A nanobody against coenzyme PQQ synthesis protein D

The target is coenzyme PQQ synthesis protein D (PqqD) from an unclassified member of the Parcubacteria group, and the sequence used may cover only one domain. The binder is a 122-residue nanobody. All structures and binding effects described here come from computation, and none has been measured.

Target sequence: MSKTRPLIDDKKAKIGKSSLFKKTDEGLFVVNLKTGLYYTINGSGEHIWLAIKKGKKPRQIVKDLAKRFRIKIEKAEREVVSYLEKLEKEKLIIRCR

Starting nanobody: QVQLVESGGGLVQAGGSLRLSCAASGSISSIKAMGWYRQAPGKQRELVAVINLSGDPIYADSVEGRSTISSDNAKNTVYLQLSSLKPEDTAVYYCNAQVNDGDDLSIHPAYWGQGTQVTVSS

Structure prediction before any mutation:
Amino acid sequence: MSKTRPLIDDKKAKIGKSSLFKKTDEGLFVVNLKTGLYYTINGSGEHIWLAIKKGKKPRQIVKDLAKRFRIKIEKAEREVVSYLEKLEKEKLIIRCR
Amino acid sequence: QVQLVESGGGLVQAGGSLRLSCAASGSISSIKAMGWYRQAPGKQRELVAVINLSGDPIYADSVEGRSTISSDNAKNTVYLQLSSLKPEDTAVYYCNAQVNDGDDLSIHPAYWGQGTQVTVSS
Repeated sequence: MSKTRPLIDDKKAKIGKSSLFKKTDEGLFVVNLKTGLYYTINGSGEHIWLAIKKGKKPRQIVKDLAKRFRIKIEKAEREVVSYLEKLEKEKLIIRCR
Repeated sequence: QVQLVESGGGLVQAGGSLRLSCAASGSISSIKAMGWYRQAPGKQRELVAVINLSGDPIYADSVEGRSTISSDNAKNTVYLQLSSLKPEDTAVYYCNAQVNDGDDLSIHPAYWGQGTQVTVSS
């Protein structure tokens, strides 16, 4: 039997060196200088991004997200885990290992 | 579908200036950002500058202080003003447009122009 819910890895993430961003009226305008792709990051993603920039650890990001968006901690954990994986896949952040 | 047409390239002496234009047509209401890339012979394509709908620019370090990206929303056109040109700025310059087709962090469809040649002589 496999686990149905992964435990969050609490090691810090950092905004990658090639990731430039700017706050706009629609959220964060982000560009990856290595890939040339641009992104609009808003809503819970914007919150997660800014928390990473402030150096918050993933478990703290989960708590802050749950409180801010009034969602259960377990749902917030799934959202943070999934979003960090997407950011890393897009090479926008670096995960400490 | 979005079509992009670059213009304004050419031969210029070192120290000179050029203004590149990129006109967008087709399904342009979905465009969220437009940018300029360049590819010199034997090198990988690299970002020069990008601008969003609100007019917020982001520049690559290699051209900061020597380029200005701007937009004319009435003409659906983005401009790249290049100044203090150097022979190493010689490249094909490509316009790019990216659309946002979702509310999630995902790969966004991108459209590319044919490119316009910039040649800087010494």

The site is mainly a sheet surface, with target Leu20, Phe29, Val31 and Tyr38 offering nonpolar side chains and the strand around Tyr38 offering backbone groups for hydrogen bonds. Beside it, a helix presents Tyr83, Lys86 and Leu87. In the starting model, the nanobody's CDR2 lies over target Phe29 and Val31, residues from all three CDRs and the framework surround Tyr38, and binder Leu105 reaches the helix.

Nanobody numbering is sequential along the chain and follows no antibody scheme. Each round applies edits to the parent sequence, meaning the best design so far, and is judged against it.

Round 1. Ile51Pro and Asp56Gly, both in CDR2, are predicted to be harmful. In the parent, Ile51 only grazes target Phe29, while Asp56 rests against target Lys22 and Thr24. The variant cannot be placed reliably, so its contacts are unknown. Proline removes a backbone hydrogen-bond donor and glycine adds flexibility, and either could unsettle CDR2. The parent sequence is unchanged.

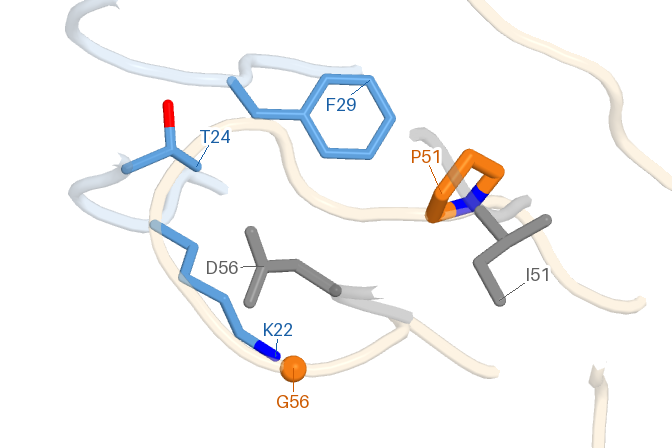
Asp56Gly and Ile51Pro, laid onto the parent's pose near target Lys22, Thr24 and Phe29, with old side chains in gray, new ones in orange and target residues in blue. Only one of the repeated predictions is pictured each time, with dashes for its possible hydrogen bonds; only those that persist from model to model count as bonds in the text.

Round 2. With Val50Leu and Ile51Asp in CDR2, predicted affinity falls. Val50 fits against target Phe29, Val31 and Tyr38 in the parent, and the variant has no dependable binding geometry. A longer leucine may crowd that patch, or aspartate may be a poor replacement for a hydrophobic residue that could support the nanobody's own fold. Neither edit is kept.

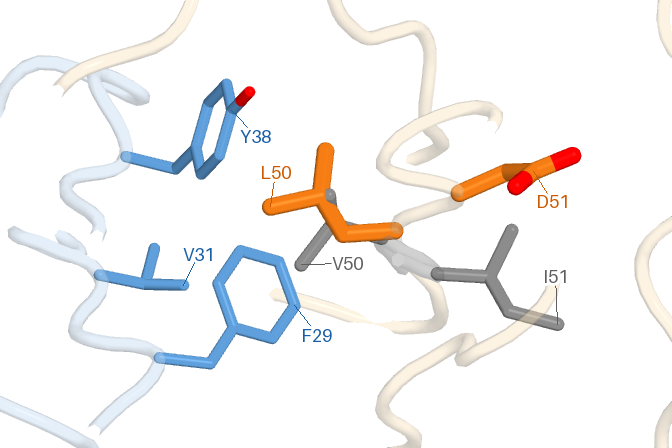
Val50Leu and Ile51Asp with target Phe29, Val31 and Tyr38.

Round 3. The CDR2 set Ile51Asn, Ile58Val and Tyr59Glu comes out behind in the prediction. Ile58 covers target Leu20, Phe29 and Val31 in the parent, whereas Tyr59 just brushes Leu20. No trustworthy complex emerges. Valine offers less nonpolar surface, and the other edits put polar groups in place of large hydrophobic ones, so all three are plausible causes. The set is dropped.

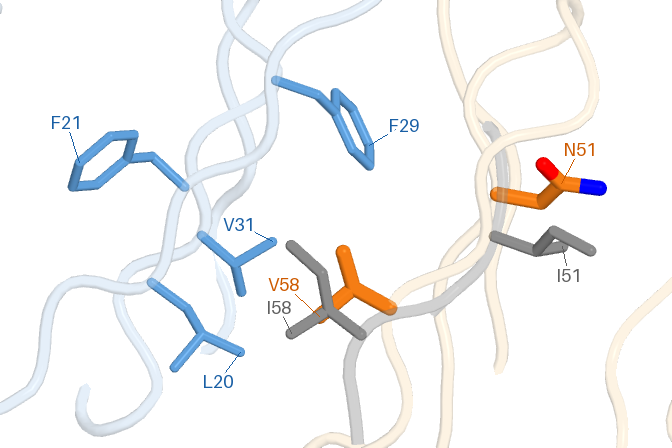
Ile58Val and Ile51Asn with target Leu20, Phe21, Phe29 and Val31.

Round 4. Ile51Leu, Asp56Tyr and Pro57Ile in CDR2, together with Gln98Phe in CDR3, are disfavored by the calculation. In the parent, Asp56 and the backbone of Pro57 engage target Lys22, and Gln98 lies against target Tyr38 and hydrogen-bonds to its backbone. A phenylalanine side chain cannot make that bond, but with four edits and an uncertain pose the cause stays open. The starting design remains the parent.

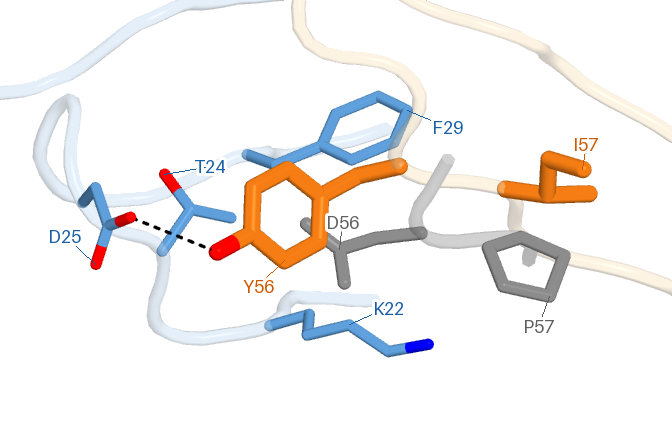
Asp56Tyr and Pro57Ile with target Lys22, Thr24, Asp25 and Phe29.

Round 5. Gly35Thr in CDR1, Val50Ala and Asn52Glu in CDR2, and Asp104Ala in CDR3 lower the predicted affinity. Val50 and Asn52 both contact target Phe29 in the parent, while Gly35 and Asp104 lie at the margins of target Tyr38 and Tyr83, respectively. The variant's placement is unresolved. Both a larger and a smaller residue at position 50 have now appeared in losing designs, which hints at a snug fit, although neither is tested alone. The edits are discarded.

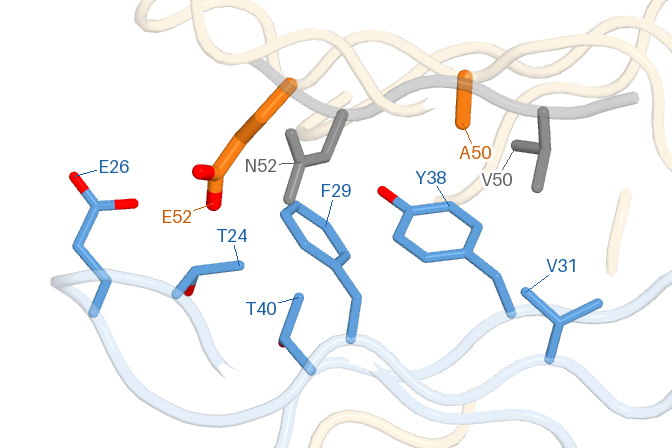
Asn52Glu and Val50Ala with target Thr24, Glu26, Phe29, Val31, Tyr38 and Thr40.

Round 6. After Lys32Phe and Ala33Gly in CDR1, the modelled interface improves. Lys32 has no lasting contact, whereas Phe32 lies against target Tyr38 and Tyr39. Position 33 trades its packing on target Phe29 and Tyr38 for a backbone hydrogen bond to Tyr38, and binder Met34 gains one too. Removing the alanine methyl group may let the main chain approach the target strand, while the new ring suits its aromatic neighbors. Both edits enter the parent sequence.

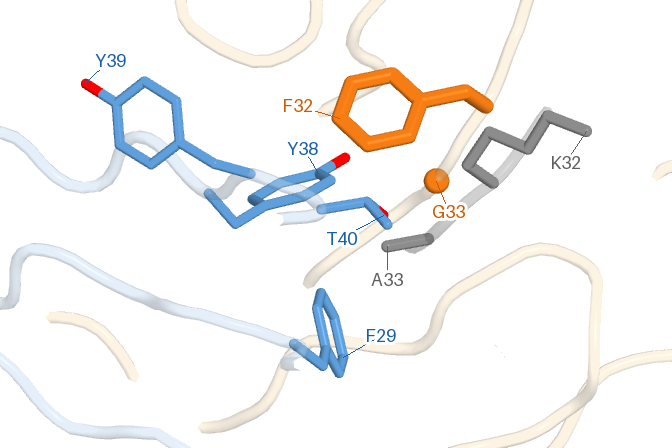
Lys32Phe and Ala33Gly with target Phe29, Tyr38, Tyr39 and Thr40.

Round 7. The reversion Phe32Lys, paired with Asp103Ser in CDR3, is predicted to be harmless, with no clear gain either. The ring's packing on target Tyr38 and Tyr39 disappears, as does the faint contact of Asp103 with target Lys86. This suggests that Gly33 matters more than Phe32 to the preceding gain, unless Ser103 offsets a loss. The parent keeps Phe32 and Asp103.

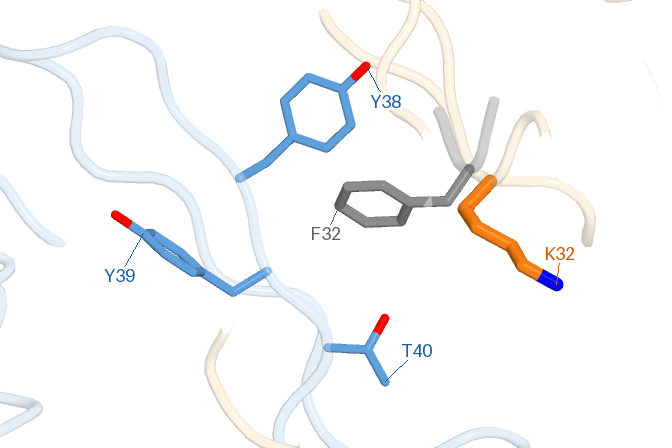
Phe32Lys with target Tyr38, Tyr39 and Thr40.

Round 8. Ser54Arg in CDR2 and Asp104Tyr in CDR3 come out behind in the prediction. Ser54's hydrogen bond to target Glu26 gives way to salt bridges from Arg54 to Asp25 and Glu26. Asp104 only skims target Asn42, while Tyr104 settles against Tyr83, and framework Leu47 loses its contact with target Leu33. The new contacts look favorable and do not explain the result, though exposed salt bridges often yield little once the cost of shedding water is paid. Neither edit is retained.

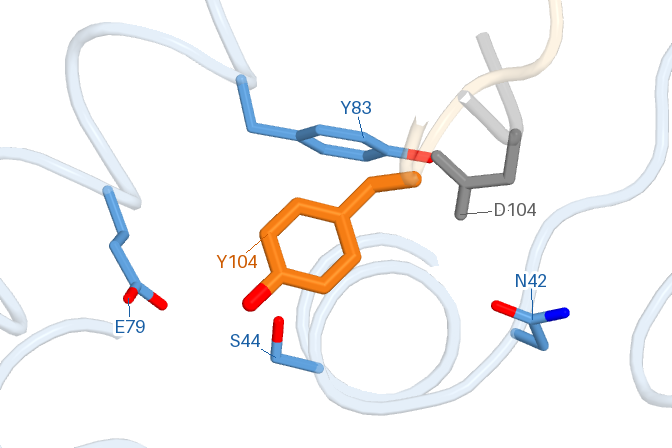
Asp104Tyr, with the parent laid onto the new pose, near target Asn42, Ser44, Glu79 and Tyr83.

Round 9. The calculation favors Ile28Val in CDR1, Asn52Asp in CDR2 and Gln98Arg in CDR3. Position 28 stays clear of the target, and position 52 still touches target Phe29. Arg98 preserves the packing on target Tyr38 and the hydrogen bond from its own backbone, but gives up glutamine's side-chain bond and its contact with target Leu37. Binder Val50 picks up target Val31, while the Met34 and Ser54 hydrogen bonds and the Leu47 contact lapse. These shifts give no obvious reason for the gain. All three edits are carried forward.

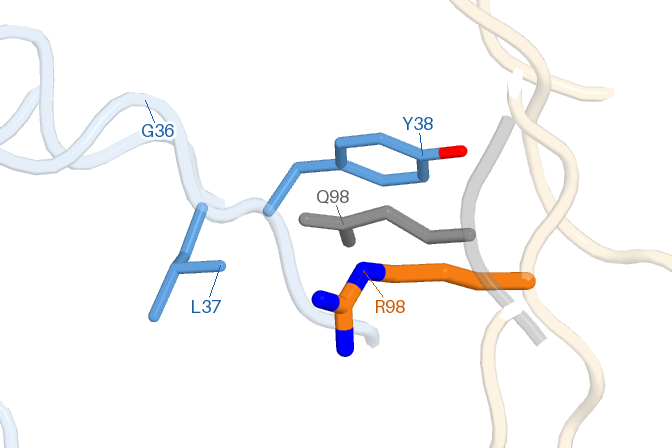
Gln98Arg with target Gly36, Leu37 and Tyr38.

Round 10. Predicted affinity falls sharply with Tyr59Phe in CDR2 and Arg98Lys in CDR3. In the parent, Tyr59 scarcely meets target Leu33, while Arg98 lies on target Tyr38. Both edits are conservative, yet no credible pose remains. Arginine and glutamine have flat, polar end groups that lysine lacks, so shape may count for more than charge at position 98, although the lost Tyr59 hydroxyl could also be responsible. The parent stands.

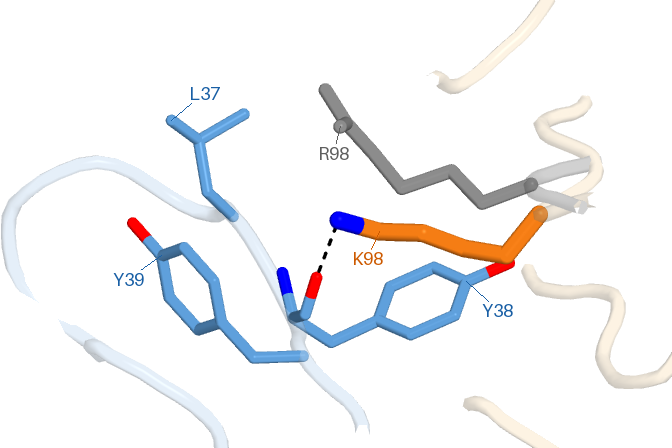
Arg98Lys with target Leu37, Tyr38 and Tyr39.

Round 11. Under Phe32Met in CDR1, Ile51Val in CDR2 and Asp104Ser in CDR3, the modelled interface deteriorates severely. The parent's Phe32 contacts target Phe29, Tyr38, Tyr39 and Thr40, Ile51 grazes Phe29, and Asp104 rests on Tyr83. The variant has no well-defined pose. Since lysine is tolerated at position 32 in round 7, loss of the ring is a doubtful sole explanation. Every variant that replaces Ile51 has lost, always with other edits present, which suggests a structural role. None of these edits is adopted.

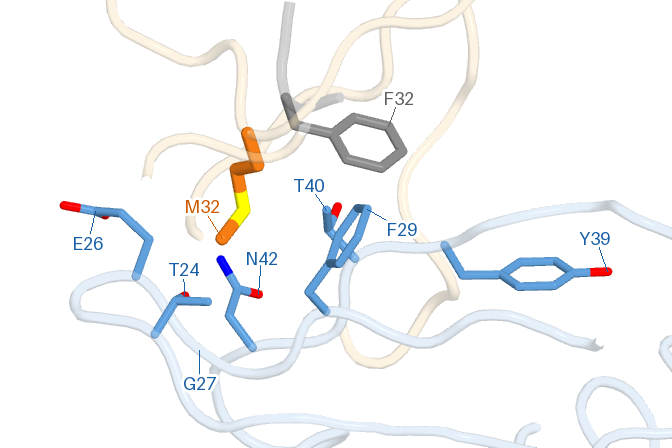
Phe32Met with target Thr24, Glu26, Gly27, Phe29, Tyr39, Thr40 and Asn42.

Round 12. Leu53Arg in CDR2 and Val99Thr in CDR3 are predicted to be helpful. Neither position holds a persistent contact with the target before or after, so direct interactions do not account for the gain. Both edits make the residue more polar, which may suit solvent exposure or influence loop shape. The pair joins the parent sequence.

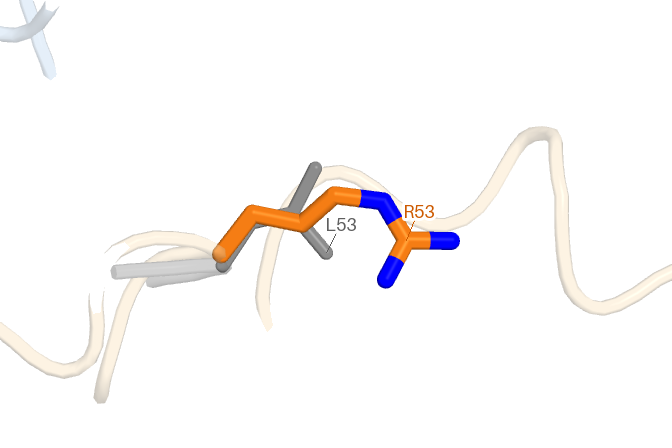
Leu53Arg, with no target residue near enough to be drawn.

Round 13. Pro57Ala in CDR2, with Asn100Lys, Ile107Pro and Ala110Glu in CDR3, comes out ahead in the prediction. Ala57 keeps the backbone hydrogen bond to target Lys22, and Lys100 keeps the packing on target Thr40. Pro107 makes no stable contact, and Glu110 just reaches target Leu37. Elsewhere, binder Asp103 forms a salt bridge with target Lys86, Asp56 gains Thr24 and Ile58 gains Phe21. Binder Phe32, Leu47 and Asn96 lose packing on target Phe29, Gly36 and Tyr38, respectively. The benefit may come from a resettling of the loops, and all four edits are kept.

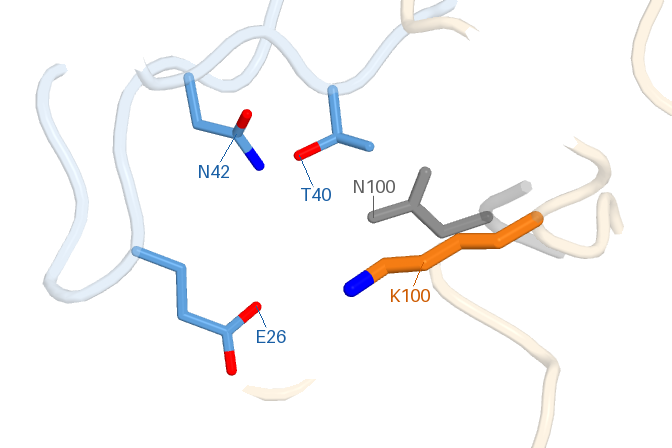
Asn100Lys with target Glu26, Thr40 and Asn42.

Round 14. Asp101Gly and Pro109Asp in CDR3 leave predicted affinity essentially level. Neither the old nor the new residues engage the target consistently, which fits a tolerant part of the loop. The parent sequence is retained.

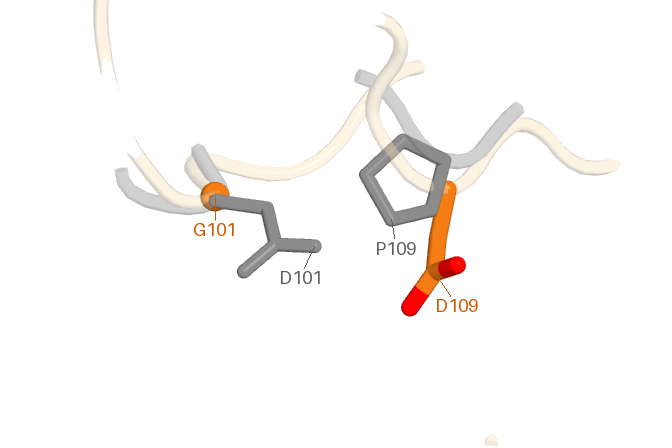
Asp101Gly and Pro109Asp, with no target residue within drawing range.

Round 15. Gly33Lys and Gly35Met in CDR1, with Asp56Gln and Ile58Met in CDR2, are strongly disfavored by the calculation. In the parent, Gly33 hydrogen-bonds to target Tyr38 through its backbone, and Gly35 lies just beside that tyrosine. Asp56 touches target Thr24, and Ile58 spans target Leu20, Phe21, Lys22, Phe29 and Val31. The variant cannot be positioned with confidence. Long side chains in place of the glycines could block the approach to Tyr38, and a flexible methionine may fill the Ile58 site less well. The set is rejected.

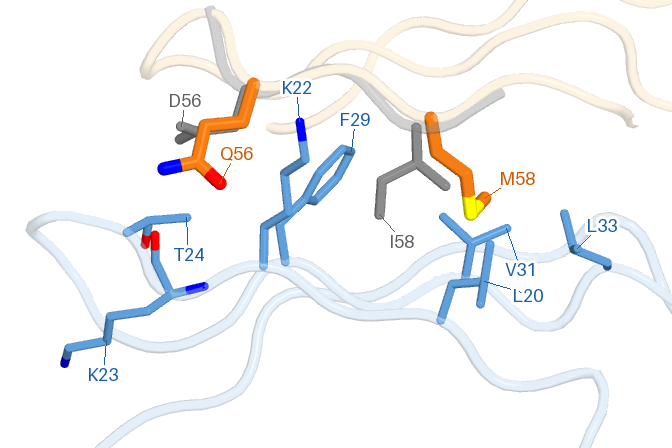
Ile58Met and Asp56Gln, laid onto the parent's pose, with target Leu20, Lys22, Lys23, Thr24, Phe29, Val31 and Leu33.

Round 16. Phe32Tyr in CDR1 and Arg98Asp in CDR3 are predicted to be very harmful. Both parent residues lie against target Tyr38, with Phe32 also touching Tyr39 and Thr40, and the variant yields no convincing complex. Aspartate reverses the charge and may be too short to cover the ring as arginine or glutamine does, though an effect of the added hydroxyl at position 32 cannot be excluded. Neither edit is kept.

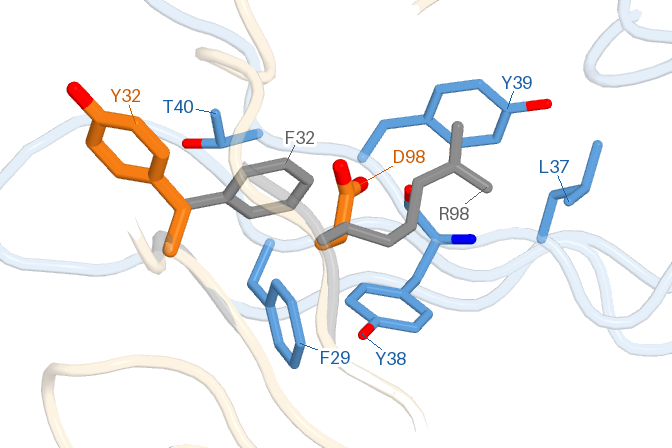
Phe32Tyr and Arg98Asp, laid onto the parent's pose, with target Phe29, Leu37, Tyr38, Tyr39 and Thr40.

The best design is the round 13 variant, which combines the edits of rounds 6, 9, 12 and 13. It comes out far ahead of the start in the prediction, and its interface is modelled with confidence.

Final nanobody: QVQLVESGGGLVQAGGSLRLSCAASGSVSSIFGMGWYRQAPGKQRELVAVIDRSGDAIYADSVEGRSTISSDNAKNTVYLQLSSLKPEDTAVYYCNARTKDGDDLSPHPEYWGQGTQVTVSS

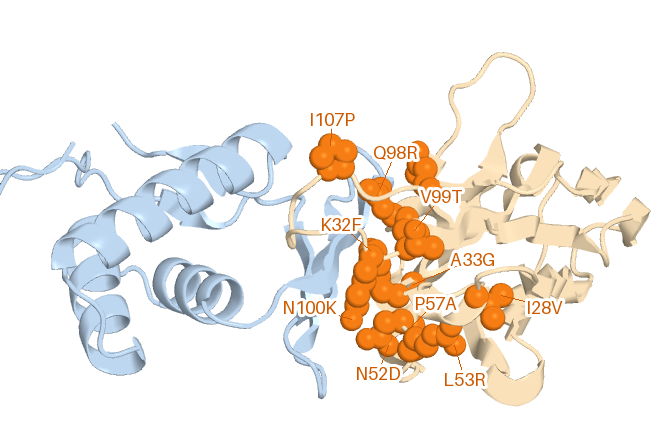
The whole final complex, with the target in pale blue, the nanobody in pale orange and side chains that differ from the start as orange spheres.

Because every round combines edits, the preferences at single positions are inferences. The predictions favor a binder that fits closely around target Tyr38, with glycine at 33 for backbone hydrogen bonding, a long, flat-ended side chain such as arginine at 98, and Asn96 as a further hydrogen-bond partner. Phenylalanine at 32 adds packing but appears dispensable. Framework Tyr37 hydrogen-bonds to the backbone of target Gly36. Over the nonpolar patch around target Phe29, the favored designs keep branched hydrophobic residues, Val50 and Ile58, with Ile51 as likely support and the backbone of position 57 bonded to target Lys22.

On the helix side, the best model seats hydrophobic Leu105, which is never varied, among target Tyr39, Ile41, Tyr83, Lys86 and Leu87. Short acidic residues flank this contact, with Asp103 pairing with target Lys86 and Asp104 hydrogen-bonding to Tyr83 and the backbone of Asn42. The predictions disfavor designs that add bulk at 33 or 35, replace Val50, Ile51 or Ile58, or put phenylalanine, lysine or aspartate at 98, and they do not reliably reward extra contacts at the rim of the site.